# Mutating a minibinder against a Paenibacillus thioredoxin family protein

A phenylalanine on the target's last helix is the landmark of this site, offering a broad aromatic face near a tyrosine on a neighboring strand. The target is a thioredoxin family protein from an unclassified Paenibacillus, possibly one domain of it, and the binder is a 69-residue design with three helices.

Target sequence: MPQENEHFLHEINSVDEIEGFLKKHQFCLLYVSRPECTVCHAILPKLLIMLESYPQIYVGHINASRVEQVAERFLVFSVPTIMIFIDGKEYLRTDRFVRLEQLSEQVNSMYNFLFS

Starting binder: SEREEVKRLMKEAFYYYFYAKRYGNEELASEFEVILRLAESGSASYRELRRMLRRFLRRARRFERRIRR

Predicted starting complex, target first:
């Protein structure tokens, strides 16, 4: 089990690194933000707390101001954007209106099936 | 094996479950929820689960094609 929020938050600095991250790990969550995004700063700590129960989910953080190509490659046009990938395929995405309880239920179902 | 096939089909079915929910097909989403409940409880054999999953996926793929048109 993860002990702290930052143990599983991986900074991703290019589109090539995103592709490698998705290939390396079976269950990934990508969090796309910008430094000036106040909502992004509010959501991320809550998301990481939720994910403490799921040690096999690998969390990648992408600064859209630095990795500008994320917009075209993954069709990300607003921040925050949360994307869930299993075996490199996108299963769902959500935005700043995320209902974390709902996301938790969706994640829990998939996680228990994959890792139980 | 039937177990490995059910695992593969179930992973694909999760994808279409979220697709059905996104596009408001509650009947299709409810069909998957029944399958998931049976799988989690052990109430159905792998053969039965495979049959239900194949039927679900056939319907789900048809629904996706209609949405994409």
């Amino acid at each position: 089990m993860p002990q702290e929020n930052e143990h599983f938050l991986h900074e991703i600095n290019s589109v090539d690194e995103i592709e490698g991250f998705l290939k390396k790990h079976q269950f990934c969550l990508l969090y796309v933000s910008r430094p000036e995004c106040t909502v992004c700063h509010a959501i991320l700590p809550k998301l990481l707390i939720m994910l403490e129960s799921y040690p096999q989910i690998y969390v990648g953080h992408i600064n859209a101001s630095r990795v500008e190509q994320v917009a075209e490659r993954f069709l990300v046009f607003s921040v925050p954007t949360i994307m869930i990938f299993i075996d490199g395929k996108e299963y769902l995405r959500t935005d700043r209106f995320v209902r974390l309880e709902q996301l938790s239920e969706q994640v829990n179902s998939m996680y228990n099936f994959l890792f139980s | 094996s039937e177990r490995e096939e059910v695992k593969r089909l179930m992973k694909e079915a999760f994808y279409y479950y979220f697709y059905a929910k996104r596009y408001g097909n509650e009947e299709l989403a409810s069909e998957f929820e029944v399958i998931l409940r049976l799988a989690e409880s052990g109430s159905a054999s792998y053969r039965e689960l495979r049959r239900m999953l194949r039927r679900f996926l056939r319907r789900a793929r048809r629904f996706e094609r209609r949405i994409r048109r």

All structures and effects here come from comparing computed models of the complex, and none is measured.

At the start, binder helix 1 forms the interface. Its K7 and M10 lie against the landmark, target F113, while its F14 sits among target Y91, S109, M110 and F113. Binder F18 meets target L92, Q106 and M110, and binder Y15 rests on the strand residues K89 and Y91. Binder K11 touches target I86, forms a salt bridge with D87 and hydrogen bonds to the backbone of Y91. This design is the current lead as the steps begin.

## Step 1: F14Y+F18Y

F14Y+F18Y in the binder weakens predicted binding to the target. In the current lead, the two phenylalanines cover a largely nonpolar patch running from target F113 across M110 to L92. With tyrosines in their place, the model cannot position the binder with confidence.

Tyrosine keeps the ring but adds a hydroxyl, which needs room and a hydrogen bond partner. One or both sites may lack these, though the pair does not reveal which.

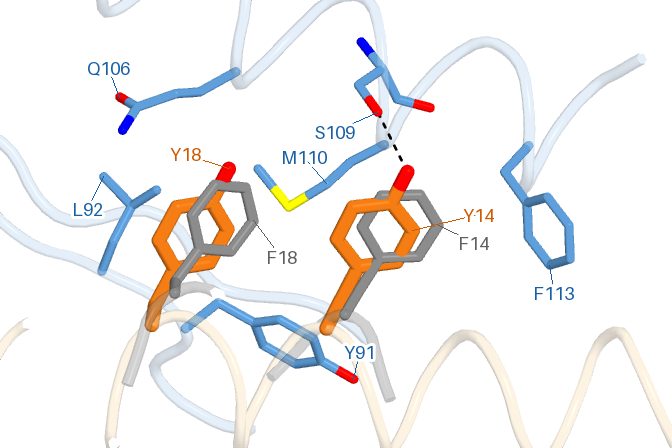
F14Y+F18Y near target Y91, L92, M110 and F113, with old side chains in gray, new ones in orange and target residues in blue. Only one of the repeated predictions is pictured each time, with dashes for its possible hydrogen bonds; some don't hold up in repeat predictions, and the text doesn't count them.

## Step 2: R8A+E12D

Here is the call for R8A+E12D: predicted binding is up. Both positions are on binder helix 1. Neither R8 nor its alanine replacement holds a contact with the target, and E12 only grazes target Y91, a touch the shorter aspartate gives up.

The contacts do not explain the gain. Alanine favors helices and might steady the one that carries the interface, but neither mutation is tested alone. Both are carried forward into the current lead.

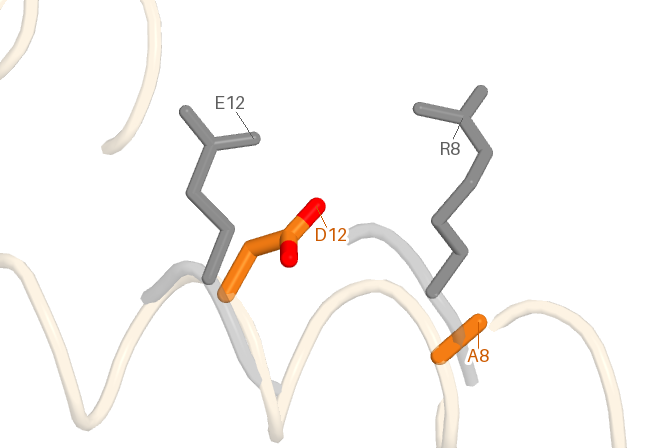
R8A+E12D, with no target residue near enough to draw.

## Step 3: Y15F+F18M

Y15F+F18M is a large loss for predicted binding. In the current lead, binder Y15 lies along target K89, E90 and Y91, and binder F18 covers L92, Q106 and M110. The variant has no reliable docked arrangement.

Both swaps look mild, since one removes a hydroxyl and the other stays hydrophobic. Methionine, however, is flexible and lacks a flat face, so it may fill the space of F18 poorly.

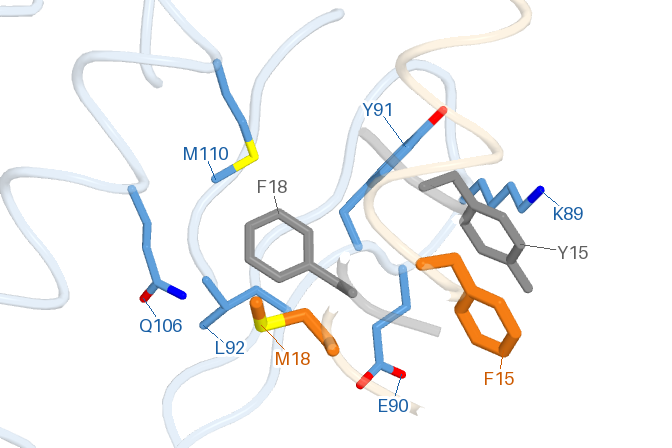
Y15F+F18M beside target K89, E90, Y91, L92, Q106 and M110.

## Step 4: F14L+F18R

Assessed in the model, F14L+F18R falls far below the current lead. The contacts of binder F14 around target Y91 and F113, and of binder F18 around L92 and M110, give way to an uncertain placement of the whole binder.

Leucine offers less surface than phenylalanine, and arginine brings a charge to a mostly nonpolar patch. Either could plausibly undermine the packing.

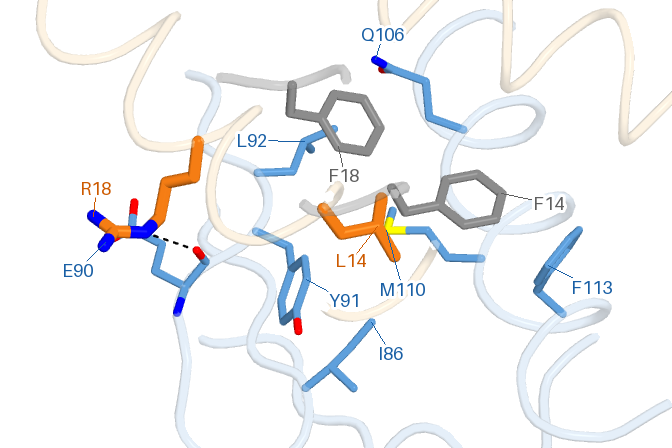
F14L+F18R with target Y91, L92, Q106, M110 and F113 among the surrounding residues.

## Step 5: R3L+K7W

Per the prediction, R3L+K7W appears to compromise binding. In the current lead, binder R3 and K7 both hydrogen bond to the backbone of S116, the target's last residue. L3 has no lasting contact, and W7 instead leans on target F113. Binder K11 also picks up F113, and binder F18 picks up Y91.

The added packing does not make up the difference. A likely reading is that the end of the target chain suits long, positively charged hydrogen bond donors better than hydrophobic bulk.

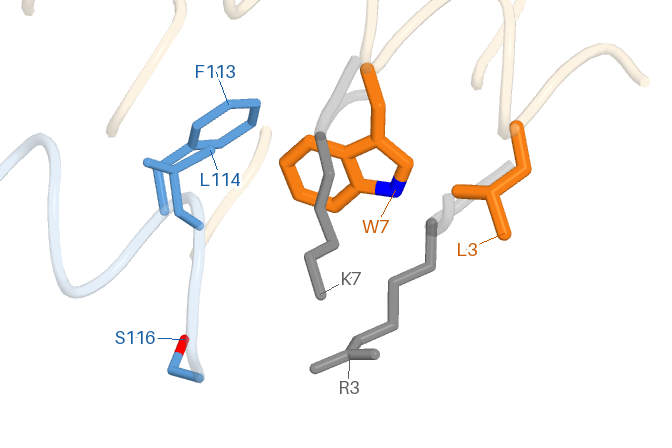
R3L+K7W next to target F113, L114 and S116.

## Step 6: F14M+Y15M

F14M+Y15M in the binder sharply weakens predicted binding. These adjacent rings both touch target Y91 in the current lead, with F14 also reaching the target helix and Y15 following the strand. With two methionines, the model finds no dependable way to dock the binder.

This suggests that hydrophobic character is not enough, and that the rigid shape of one or both rings matters.

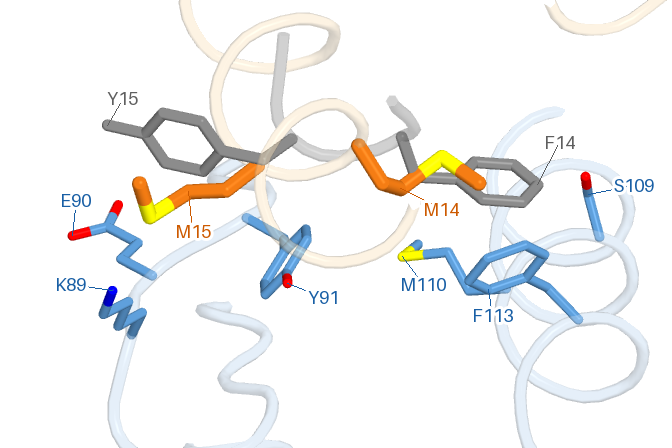
F14M+Y15M near target K89, E90, Y91, S109, M110 and F113.

## Step 7: M10I+F18G

The call for M10I+F18G is that predicted binding is far down. Binder M10 rests on target F113 in the current lead, and binder F18 on L92, Q106 and M110. The variant's position on the target is unresolved.

Glycine removes the side chain at 18 altogether and tends to loosen a helix, while branched isoleucine has a shorter reach than methionine. Losing the ring seems the harsher change, but the two effects are not separated.

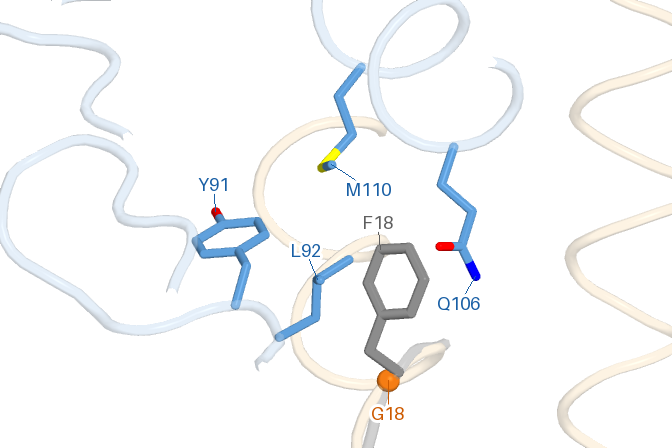
F18G, laid onto the earlier design's pose, with target Y91, L92, Q106 and M110.

## Step 8: Y15W+F18Q

Y15W+F18Q is a loss for predicted binding. Binder W15 keeps the tyrosine's packing on target K89 and Y91, and meets E90 through a backbone hydrogen bond. Binder Q18 touches target Y91 and L92 and hydrogen bonds to Q106, but lacks the phenylalanine's contact with M110.

The complex stays well defined, so a ring at 18 is not essential for docking in the model. Still, the new hydrogen bonds may not repay the nonpolar cover lost over M110, and the bulkier tryptophan could carry its own cost.

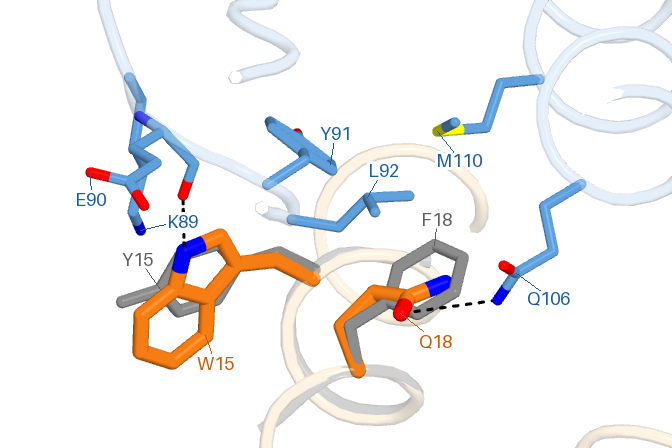
Y15W+F18Q against target K89, E90, Y91, L92, Q106 and M110.

## Step 9: L36V+E40V

Assessed by prediction, L36V+E40V underperforms the current lead by a wide margin. These positions are on binder helix 2, where L36 and E40 both touch target F113 and E40 also hydrogen bonds to target S109. With two valines, no convincing complex emerges.

Valine is shorter than either residue, cannot make that side-chain hydrogen bond and is less comfortable in a helix. The result suggests that helix 2 supports the interface too.

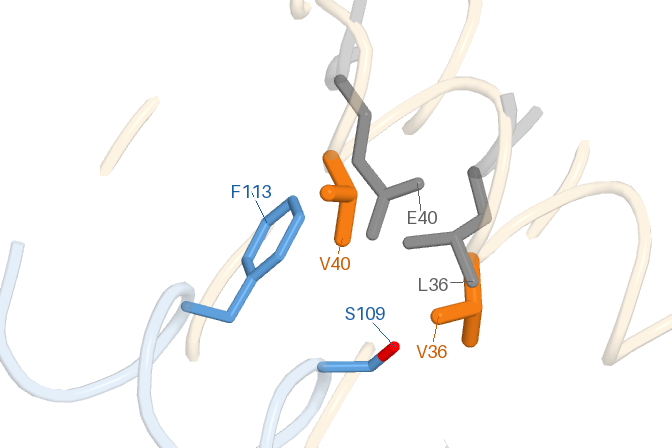
L36V+E40V beside target S109 and F113.

## Step 10: A20S+R50I

Per the model, A20S+R50I appears to boost binding. Binder position 20 on helix 1 and position 50 on helix 3 have no stable contact with the target before or after. Elsewhere, binder F18 gains a contact with target Y91.

A subtle shift in how helix 1 sits is possible, but the same contact appears in step 5, so it is weak evidence for a cause. Both mutations join the current lead.

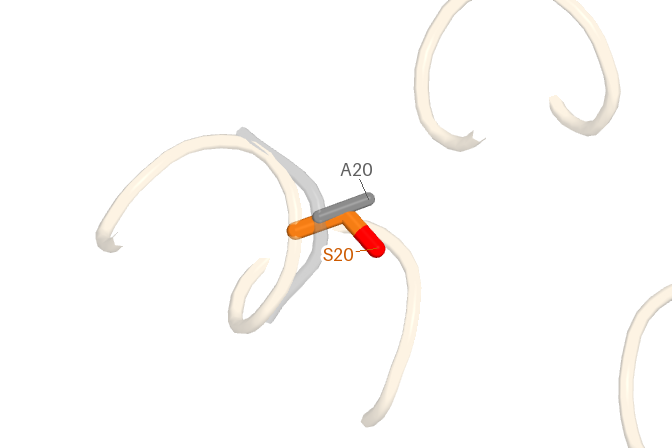
A20S, with no target residue within drawing range.

## Step 11: S30A+S45T

S30A+S45T in the binder leaves predicted binding about as it is. Position 30 on helix 2 and position 45 in a loop stay clear of the target with either side chain, consistent with a neutral result for such small swaps.

Binder R22 no longer sits close to target R93, but easing this like-charge approach brings no evident benefit. The current lead stays.

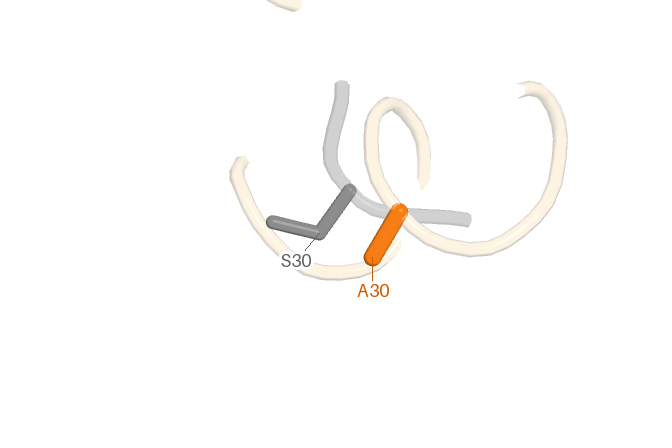
S30A, with no target residue close enough to show.

## Step 12: E2L+R62A

For E2L+R62A, the predicted call is flat. Binder E2 at the start of helix 1 and R62 on helix 3 make no persistent target contact, and neither do their replacements. Trading two charges for nonpolar side chains seems to matter little here, and the pair is not kept.

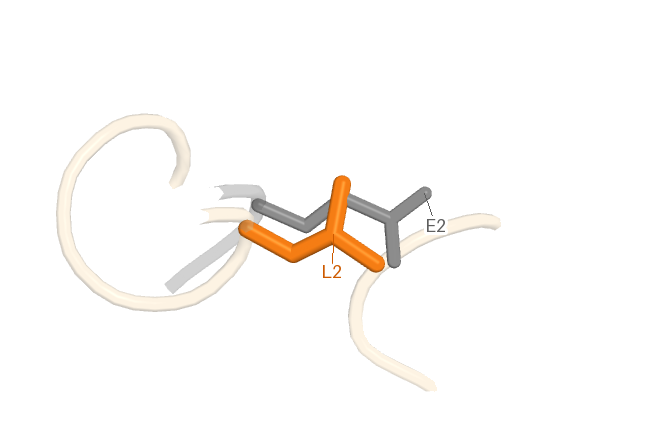
E2L, with no target residue near enough to appear.

## Step 13: R3M+K7L

R3M+K7L is a predicted loss for binding. Binder R3 only brushes target S116 in the current lead, and M3 loses that touch. L7 exchanges the lysine's hydrogen bond to the S116 backbone for packing on F113. Binder K11 also lets go of target I86, binder L36 leaves F113, and the R22 approach to target R93 disappears.

As in step 5, a hydrophobic residue at 7 finds F113 while the polar link is lost. That link probably helps seat the binder, although position 3 changes both times.

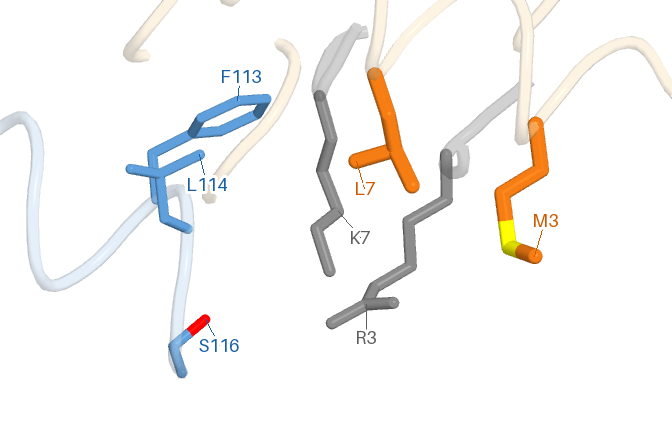
R3M+K7L near target F113, L114 and S116.

## Step 14: M10S+Y15E

Assessed computationally, M10S+Y15E does far worse than the current lead. Binder M10 had covered target F113 and binder Y15 had followed K89, E90 and Y91, but the variant cannot be placed reliably.

Serine is probably too small and polar to replace the methionine's packing. Glutamate removes a ring and would put a negative charge near target E90, which nearby K89 may not offset.

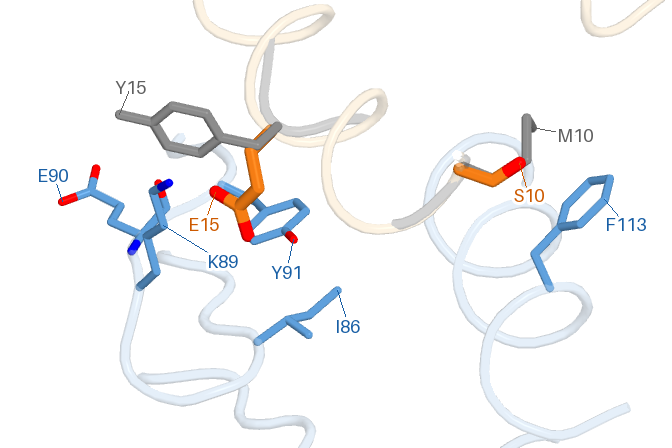
M10S+Y15E, laid onto the earlier design's pose, with target I86, K89, E90, Y91 and F113.

## Step 15: R3E+Y15F

Per the calculation, R3E+Y15F appears to reduce binding. Binder F15 retains the tyrosine's packing on target K89, E90 and Y91, while E3 loses the arginine's light touch on S116. Binder K7 also loses its hydrogen bond to S116, K11 its contact with target L114, and F18 its contact with Y91.

A negative charge at 3 may be unwelcome near the end of the target chain, though the missing hydroxyl could contribute. Because Y15F still docks here, F18M becomes the likelier cause of the collapse in step 3, albeit in a different background.

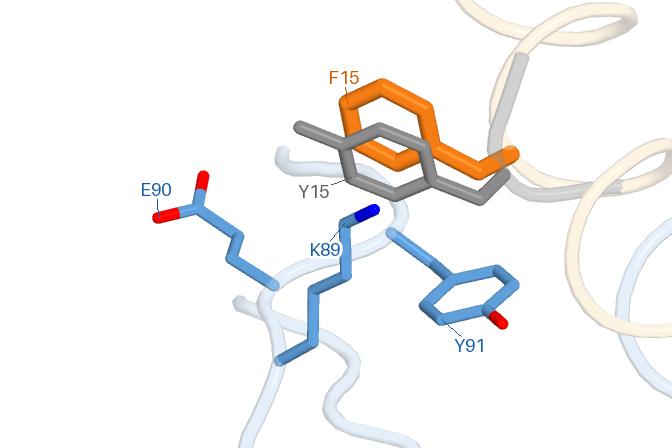
Y15F alongside target K89, E90 and Y91.

## Step 16: S43R+Y46D

S43R+Y46D in the binder strengthens predicted binding. Loop position 43 and position 46, early in helix 3, make no sustained target contact in either form. Binder R22 loses its closeness to target R93, but that also happens without benefit in step 11.

The contacts leave the gain unexplained. Aspartate often suits the start of a helix, so an effect on the binder's own fold is conceivable. Both mutations enter the current lead.

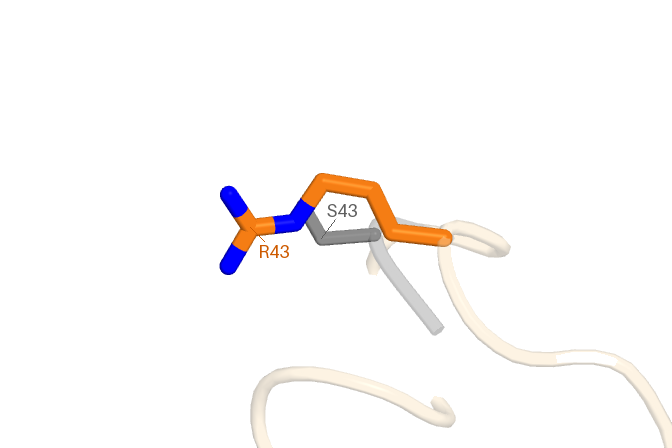
S43R, with no target residue close enough to draw.

## Step 17: S30A+R69Q

The call for S30A+R69Q is that predicted binding is essentially level. Position 30 on helix 2 and the binder's final residue stay off the target before and after, which fits the lack of an effect. Neither mutation is carried forward.

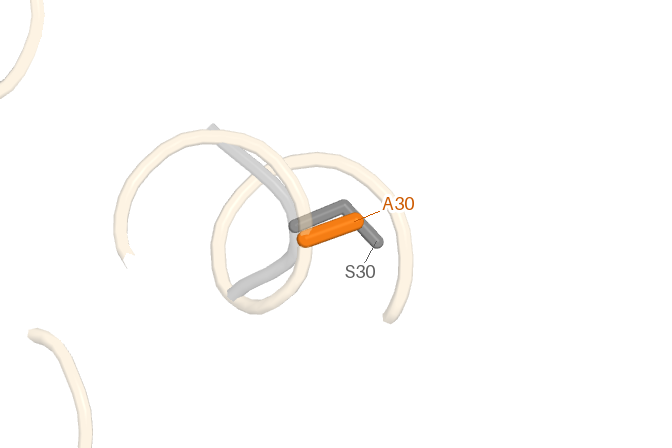
S30A, shown with no target residue in range.

## The resulting design

The best design is that of step 16, carrying R8A+E12D, A20S+R50I and S43R+Y46D. It has a confidently modelled interface and is predicted to bind far better than the start.

Final binder: SEREEVKALMKDAFYYYFYSKRYGNEELASEFEVILRLAESGRASDRELIRMLRRFLRRARRFERRIRR

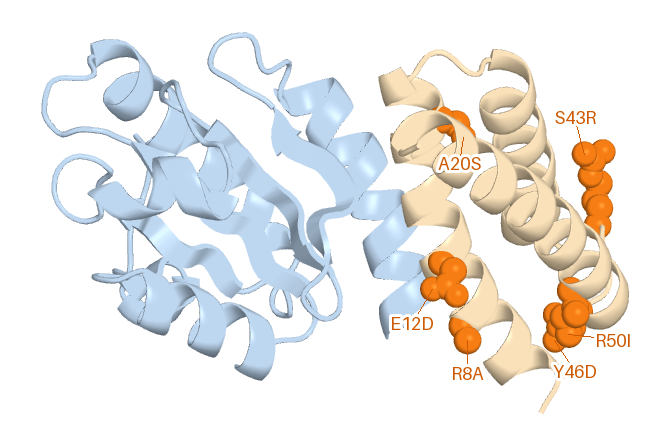
The whole final complex, with the target in pale blue, the binder in pale orange and side chains that differ from the start as orange spheres.

## What the target wants from a binder

The predictions favor a binder that surrounds target F113 and covers the adjoining surface of Y91, L92 and M110. Phenylalanines at binder positions 14 and 18 supply the central packing, and tyrosine at 15 lies along the strand at K89 and Y91. M10, L36, A39 and E40 gather around target F113 with nonpolar surface, and E40 adds a hydrogen bond to S109.

At the rim, the models favor long, positively charged side chains. Binder K11 pairs with target D87 and the Y91 backbone, though it is never mutated, and binder K7 reaches the S116 backbone. Keeping arginine at 3 also looks prudent.

The predictions argue against replacing the three rings, even with similar residues, against shortening the side chains around F113, and against trading the charges at 3 and 7 for hydrophobic bulk. Because mutations come in pairs, these preferences are inferred for individual positions. Every predicted gain comes from positions with little or no target contact, so the favored approach is to preserve the binding face and vary the scaffold around it.